# A nanobody against a RelE/ParE toxin

How can one binder satisfy a surface that mixes charged arginines, greasy side chains and a tryptophan offering both a broad ring and a hydrogen-bond donor? That is the problem posed by this type II toxin-antitoxin system RelE/ParE family toxin from an unclassified Rhizobium. All structures and binding outcomes here are computed, not measured.

Target: MGYTLRPQAERDIIEAVKYIADHNPVAARRLRIDLLETMRRLGDMPMLGRHRDGTAEDLRSFPEGSYLIFYRVVKDGVAIIRVLHAARDWSNAMREPRY

Starting nanobody: QVQLVETGGGLVQAGGSLRLSCAASGNILRFDLMGWFRQAPGKQRELVAAITVNGAPDYADSVKGRFTISRDNTKGSVYLQMNSLKPEDTAVYYCAANRIPRPDLYKDYWGRGTQVTVSS

The two are predicted to dock like this:
Amino acid sequence: MGYTLRPQAERDIIEAVKYIADHNPVAARRLRIDLLETMRRLGDMPMLGRHRDGTAEDLRSFPEGSYLIFYRVVKDGVAIIRVLHAARDWSNAMREPRY
Amino acid sequence: QVQLVETGGGLVQAGGSLRLSCAASGNILRFDLMGWFRQAPGKQRELVAAITVNGAPDYADSVKGRFTISRDNTKGSVYLQMNSLKPEDTAVYYCAANRIPRPDLYKDYWGRGTQVTVSS
Repeated sequence: MGYTLRPQAERDIIEAVKYIADHNPVAARRLRIDLLETMRRLGDMPMLGRHRDGTAEDLRSFPEGSYLIFYRVVKDGVAIIRVLHAARDWSNAMREPRY
Repeated sequence: QVQLVETGGGLVQAGGSLRLSCAASGNILRFDLMGWFRQAPGKQRELVAAITVNGAPDYADSVKGRFTISRDNTKGSVYLQMNSLKPEDTAVYYCAANRIPRPDLYKDYWGRGTQVTVSS
């Protein structure tokens, strides 16, 4: 059981961490740790996240702080598709993750 | 059609408390994020608090320690307990929610707002 990061998900994590590091480097490091820990949990328990309706693929999501981890269940764990801020289109104050 | 409906606004003296409620009417939707914004006259709308589907809250610094957000996922509702109210909390408070069915699609929902007035 494990997880893999698709290229866009890896970029998503890098961009999220960079965005926070401009304002709070300690929170940025914490976010990275928490995201990776949660992805490991999803690799061990692939059905933990919410199934997303309206797709032909087995797409699931799981929240971590203000972020959503989108993933697919695969033979030996999960493939992480995207990591998106839940409030991307809300005010700038919502774009600062909290830990 | 989904409508967010706020209740619980009103007039209160400084130091007092109010509890705002917001529920989705029509079709029941499971939102990924729910929260509250406020807008005072002549100012930008600002985030007050947000809460994810798993109950993780986030607060604006100006309300931290005084306000508590919670949600009931079975009702599609969100609540804001506002304690130790100050005149600067006077604003129209808007319920907000979103759904993110897939990574490239954000669907936002907004209420019409409820007035909160804190007198000195």

Numbering is sequential along each chain, and residues are the binder's unless marked as the target's. Each round mutates the reference, meaning the best design so far, and is compared with it.

## The CDR1 and CDR3 contacts

Problem 1. Is the variant with p.Arg30Asp, p.Pro101Glu, p.Arg102Tyr and p.Asp108Leu predicted to bind better or worse than the starting design?

Solution. Worse. In CDR1, Asp30 removes a like-charge pairing with target Arg50 but gives up packing and a backbone hydrogen bond there. In CDR3, Glu101 finds no steady partner, while Tyr102 settles against target Leu59 and Ile81. Leu108 replaces a hydrogen bond to target Trp90 with packing alone, one possible cost among several.

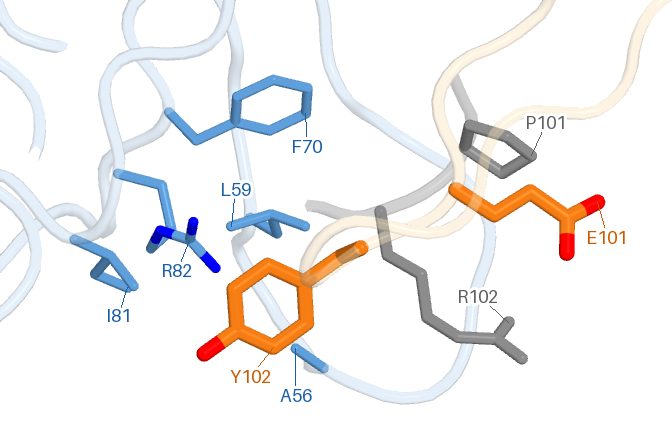
Mutations p.Arg102Tyr and p.Pro101Glu near target Leu59, Phe70 and Ile81, with old side chains gray, new ones orange and target residues blue. Dashes in these pictures mark polar contacts in a single prediction; a bond that most other predictions lack is treated as absent in the text.

Problem 2. Would p.Ile100Met in CDR3 be a step backward?

Solution. Yes, predicted binding worsens sharply. Ile100 rests on target Leu68, Phe70 and Ala86, whereas the variant has no reliable placement. This hydrophobic patch may prefer a compact, branched side chain to a long, flexible one.

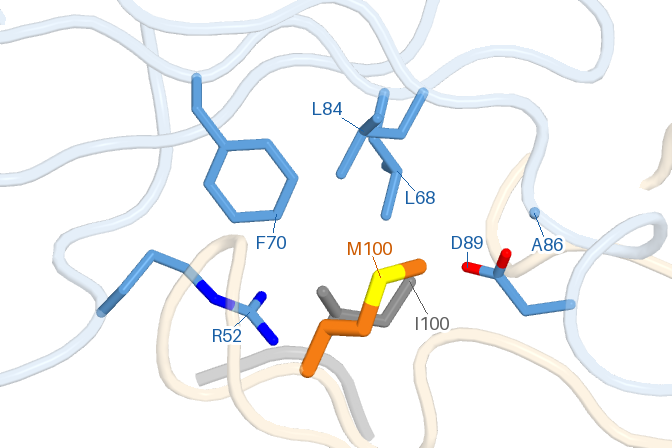
Position 100 with p.Ile100Met, beside target Leu68, Phe70 and Ala86.

Problem 3. Tighter or looser binding after p.Ala96Ile in CDR3?

Solution. Much looser, by prediction. The methyl of Ala96 lies against target Trp90, and with isoleucine the binding geometry becomes uncertain. There is probably little spare room beside the ring.

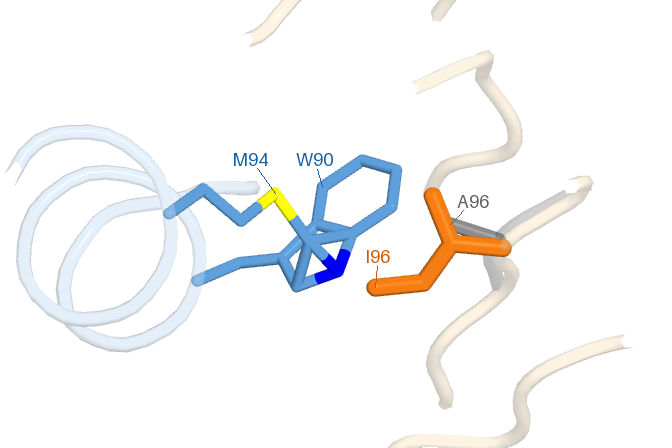
Mutation p.Ala96Ile next to target Trp90 and Met94.

Problem 4. Do p.Asp32Asn, p.Leu33Ile, p.Tyr59Lys and p.Tyr106Met make a weaker binder?

Solution. Yes, far weaker in the model, with no dependable pose. Asn32 lacks the charge behind Asp32's salt bridges to target Arg50 and Arg52. Leu33 packs on target Trp90 and Tyr106 hydrogen-bonds to the backbone of target His85, so changing these may also hurt. Tyr59 has no steady contact to lose.

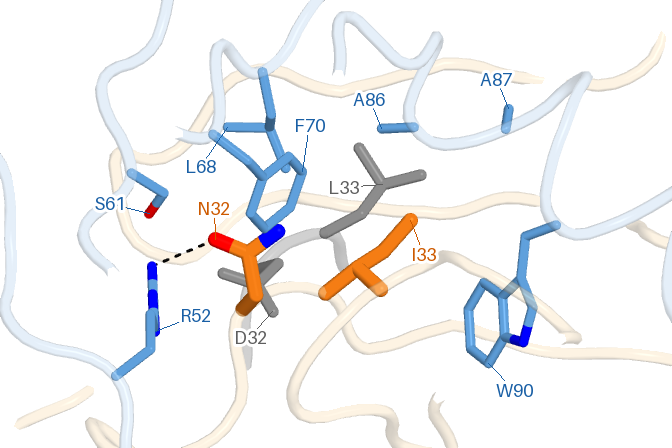
Mutations p.Asp32Asn and p.Leu33Ile with target Arg52, Leu68 and Trp90.

Problem 5. Does the variant with p.Arg30Ile, p.Asp58Gln, p.Ala96Gly and p.Pro101Tyr bind better or worse?

Solution. Predicted binding drops steeply, and no convincing complex emerges. Gly96 removes the methyl facing target Trp90, and Ile30 replaces a residue lying along target Arg50. Asp58 and Pro101 only graze the target. Blame cannot be apportioned.

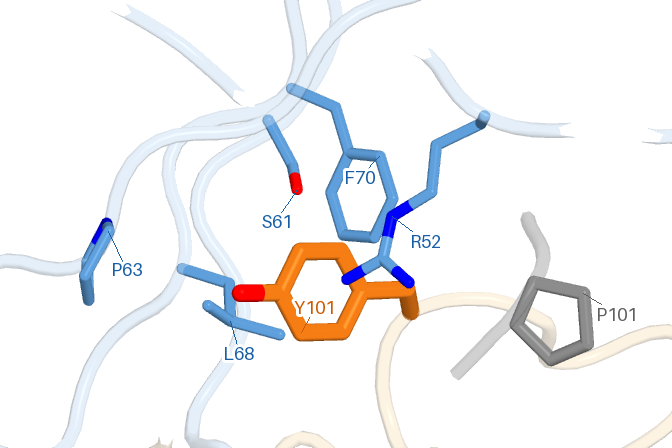
Mutation p.Pro101Tyr, overlaid on the reference pose near target Arg52 and Phe70.

Problem 6. Would p.Gly35Ile, p.Asn98Gln, p.Arg102Lys and p.Pro103Ile be a step backward?

Solution. Yes, a large predicted one, leaving the pose unresolved. Ile35 adds bulk near target Trp90, and Gln98 lengthens an amide that hydrogen-bonds to the backbone of target Ala86. Arg102 is marginal, but Pro103 sits on target Phe70 and Arg82 and may also stiffen CDR3.

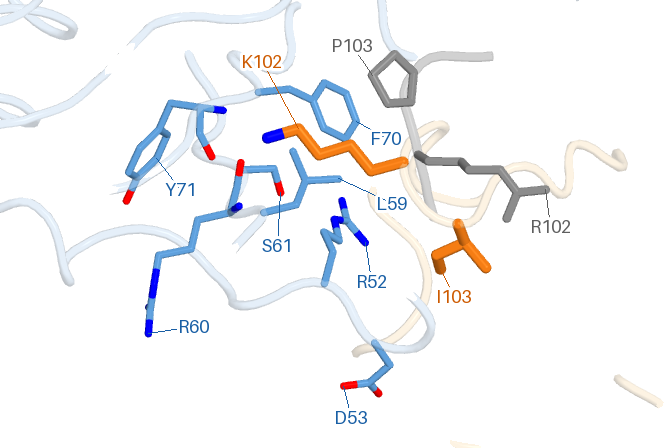
Mutations p.Pro103Ile and p.Arg102Lys, superposed on the reference pose by target Leu59 and Phe70.

Problem 7. Tighter or looser after p.Asp32Phe, p.Tyr59Arg, p.Asn98Leu and p.Pro103Ala?

Solution. The model says much looser and cannot place the binder confidently. Phe32 cannot form salt bridges, Leu98 has no hydrogen-bonding side chain, and Ala103 lacks proline's ring. Any of these could matter more than the change at noncontacting Tyr59.

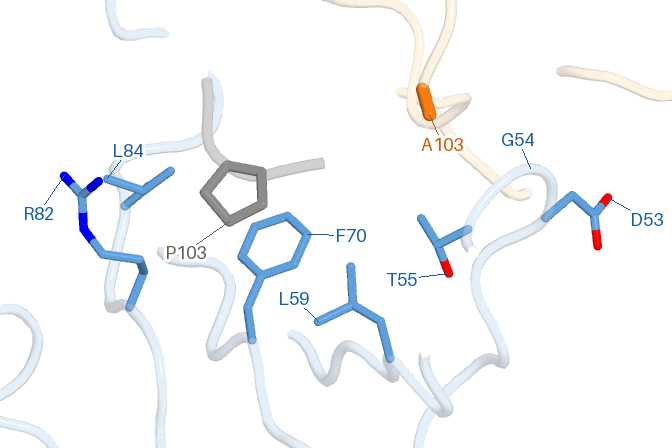
Mutation p.Pro103Ala, laid onto the reference pose near target Phe70 and Arg82.

## CDR2 and the surroundings of target Trp90

Problem 8. Do p.Thr52Leu and p.Asp108Thr make a weaker binder?

Solution. No, a far stronger one by prediction, and it becomes the reference. In CDR2, Thr52 only brushes the target, whereas Leu52 reaches target Pro63, Ser66, Leu68 and Ala86. Thr108 keeps the hydrogen bond to target Trp90 and adds packing on that ring and target Met94. Leu47, Ala50 and Asn54 also gain contacts, while CDR1 sheds some. Better burial of nonpolar surface is a likely reason, though neither mutation is isolated.

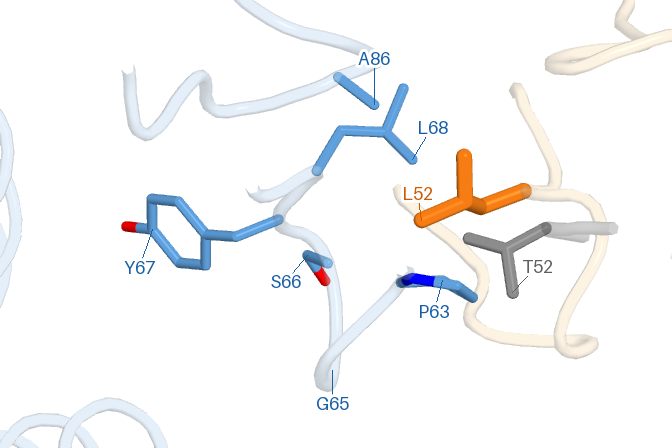
Mutation p.Thr52Leu among target Pro63, Ser66, Leu68 and Ala86.

Problem 9. Is binding better or worse with p.Asp32Gln, p.Arg102Val, p.Pro103Phe and p.Thr108Met?

Solution. Far worse in the prediction, with no trustworthy pose. Gln32 cannot keep the salt bridge to target Arg52, and Met108 lacks the hydroxyl that engages target Trp90. Replacing Arg102 and Pro103 may also reshape CDR3 beside target Phe70.

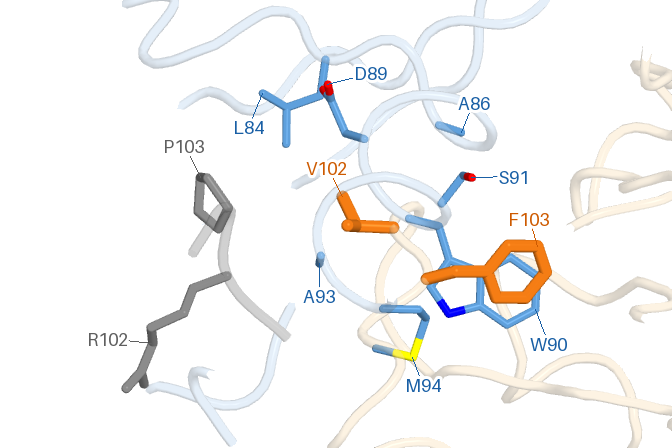
Mutations p.Arg102Val and p.Pro103Phe, overlaid on the reference pose with target Leu84, Asp89 and Trp90.

Problem 10. Would p.Arg30Asp with p.Leu33Val be a step backward?

Solution. Yes, modelled binding worsens. Asp30 trades a like-charge pairing for a backbone hydrogen bond to target Arg50. However, the shorter Val33 keeps target Trp90 without reaching target Ala86, and Ala50 loses its hold on the ring. The lost packing may outweigh the gains.

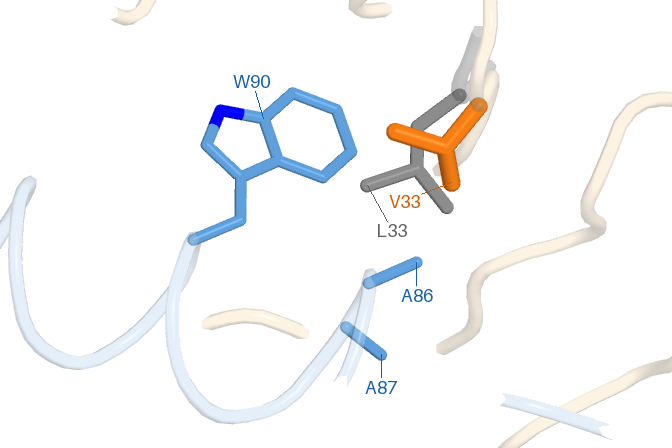
Mutation p.Leu33Val facing target Ala86, Ala87 and Trp90.

Problem 11. Tighter or looser after p.Asp58Trp and p.Tyr106Ser?

Solution. Much looser, as computed. Trp58 in CDR2 packs on target Ala87, just as aspartate does. Tyr106 in CDR3 covers target Asp89, Trp90 and Ala93, but little Ser106 makes no lasting contact. Losing that aromatic cover is the likelier cause.

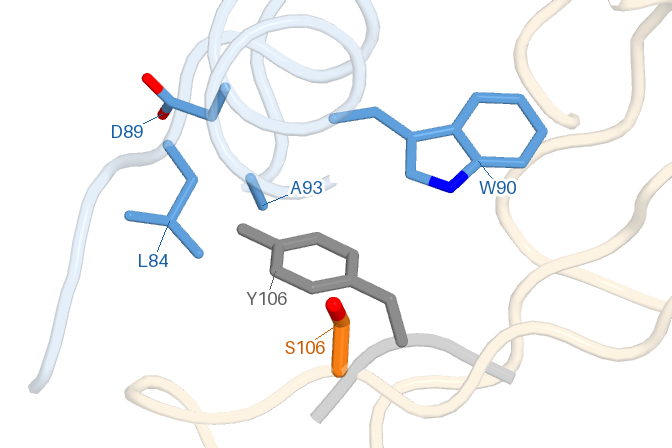
Mutation p.Tyr106Ser beside target Asp89, Trp90 and Ala93.

Problem 12. Does p.Thr108Val make a weaker binder?

Solution. Yes, it is predicted to be far weaker. Valine resembles threonine in shape but has a methyl in place of the hydroxyl. The hydrogen bond to target Trp90 disappears, packing there and on target Met94 fades, and Asn54 and Asp58 lose contacts too. This single mutation suggests that the hydroxyl helps seat the wider interface.

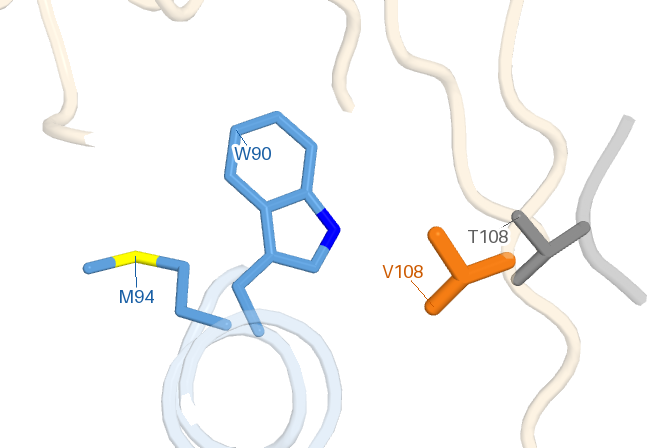
Mutation p.Thr108Val with target Trp90 and Met94.

## The arginine edge and neighboring loops

Problem 13. Does the p.Val53Tyr variant bind better or worse?

Solution. Better; predicted binding improves, and this becomes the reference. Val53 in CDR2 scarcely reaches target Pro63, whereas Tyr53 packs against target Arg50, Pro63 and Leu68. An aromatic ring plausibly suits both the nonpolar surface and the flat, charged end of arginine.

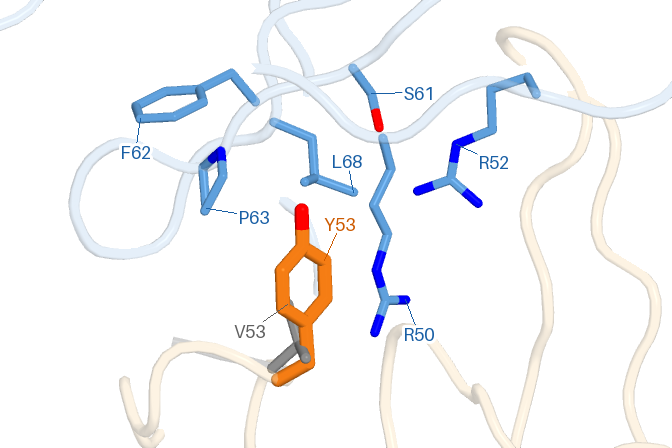
Mutation p.Val53Tyr near target Arg50, Pro63 and Leu68.

Problem 14. Would p.Ile100Val with p.Pro101Ile be a step backward?

Solution. Yes, computed binding worsens. Val100 keeps target Phe70 and adds packing and a backbone hydrogen bond with target Arg52, while position 101 stays peripheral. Tyr106 slips off target Trp90, which may be the cost, but the local contacts do not explain the drop.

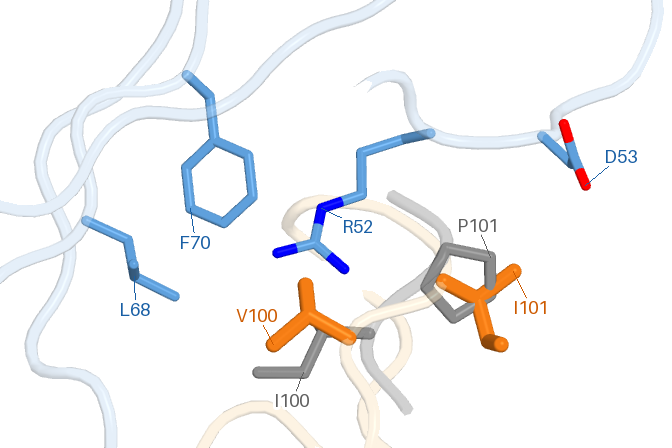
Mutations p.Ile100Val and p.Pro101Ile beside target Arg52, Asp53 and Phe70.

Problem 15. Tighter or looser after p.Arg30Asp and p.Ile100Val?

Solution. Much looser in the model, even though Asp30 gains a salt bridge to target Arg52. Val100 leaves target Phe70 for that arginine, Pro103 loses target Phe70 and Arg82, and Asp104 loses its salt bridge to target Arg82. The gains in CDR1 seem to come at the expense of CDR3.

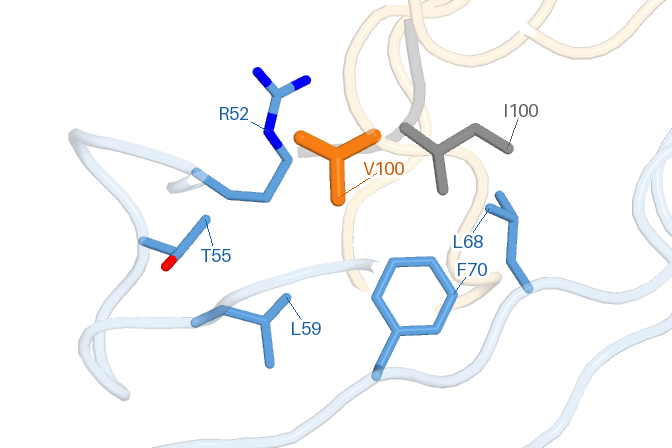
Mutation p.Ile100Val with target Arg52, Leu59 and Phe70.

Problem 16. Do p.Leu29Ser, p.Met34Leu, p.Ile100Val and p.Pro101Ile make a weaker binder?

Solution. No, a stronger one by prediction, and all four carry into the new reference. Ser29, unlike leucine, makes a backbone hydrogen bond to target Arg50, as Phe31 now does, and Arg30 no longer sits near that like charge. Leu34 just grazes target Trp90, Val100 keeps target Phe70, and Ile101 remains marginal. Since the CDR3 pair alone loses in round 14, one or both CDR1 mutations make the difference, perhaps by resettling that loop.

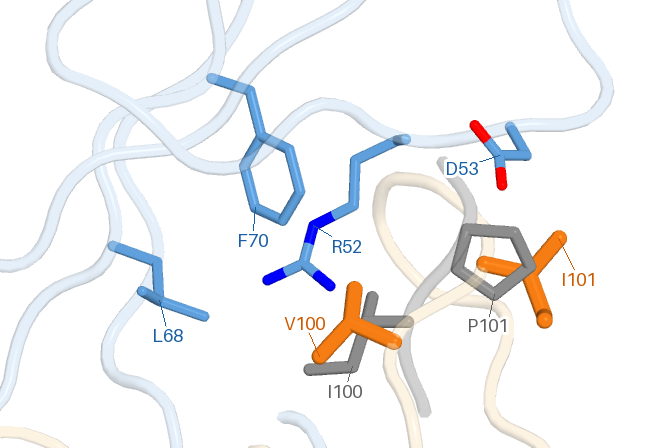
Mutations p.Ile100Val and p.Pro101Ile near target Arg52, Leu68 and Phe70.

Problem 17. Is binding better or worse with p.Gly35Ile and p.Ala50Phe?

Solution. Predicted binding falls sharply, and the pose becomes unreliable. Gly35 in CDR1 skims target Trp90, and Ala50 in CDR2 packs against it. Enlarging both probably crowds the space the ring occupies.

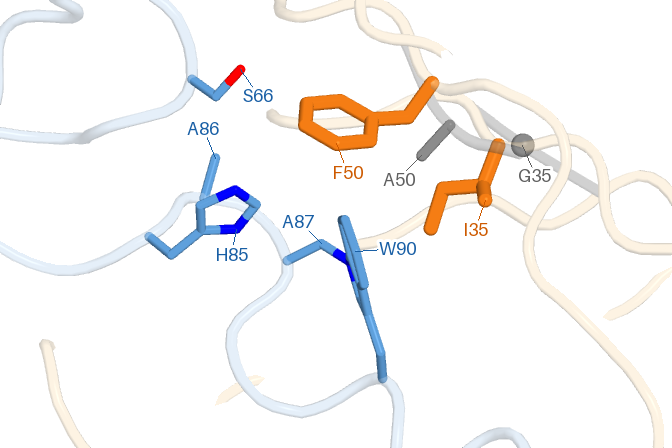
Mutations p.Ala50Phe and p.Gly35Ile around target Ala86, Ala87 and Trp90.

## What this target wants

The best design comes from round 16. It has a confidently modelled interface and is predicted to bind far better than the start, carrying p.Leu29Ser, p.Met34Leu, p.Thr52Leu, p.Val53Tyr, p.Ile100Val, p.Pro101Ile and p.Asp108Thr.

Final nanobody: QVQLVETGGGLVQAGGSLRLSCAASGNISRFDLLGWFRQAPGKQRELVAAILYNGAPDYADSVKGRFTISRDNTKGSVYLQMNSLKPEDTAVYYCAANRVIRPDLYKTYWGRGTQVTVSS

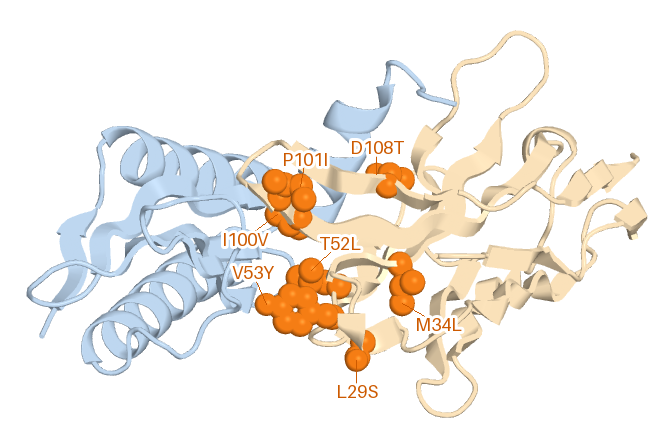
The final complex, with the target pale blue, the binder pale orange and side chains that differ from the start as orange spheres.

The predictions favor a close-fitting pocket for target Trp90: small residues at 35, 50 and 96, larger hydrophobic walls from Leu33, Phe37, Leu47 and Tyr106, and a hydrogen-bonding threonine at 108. They favor leucine at 52 and tyrosine at 53 over target Pro63 and Leu68, and a branched residue at 100 with Pro103 against target Phe70. At the charged margins, the best design pairs Asp32 with target Arg50 and Arg52, pairs Asp104 with target Arg82, and offers CDR1 backbone to target Arg50.

The clearest things to avoid, each tested alone, are isoleucine at 96, methionine at 100 and valine at 108. Evidence from combined mutations also argues against enlarging 35 or 50, shrinking 33 or 106, neutralizing Asp32 and replacing Pro103. Even aspartate at 30, appealing beside the target's arginines, appears only in variants predicted to bind worse.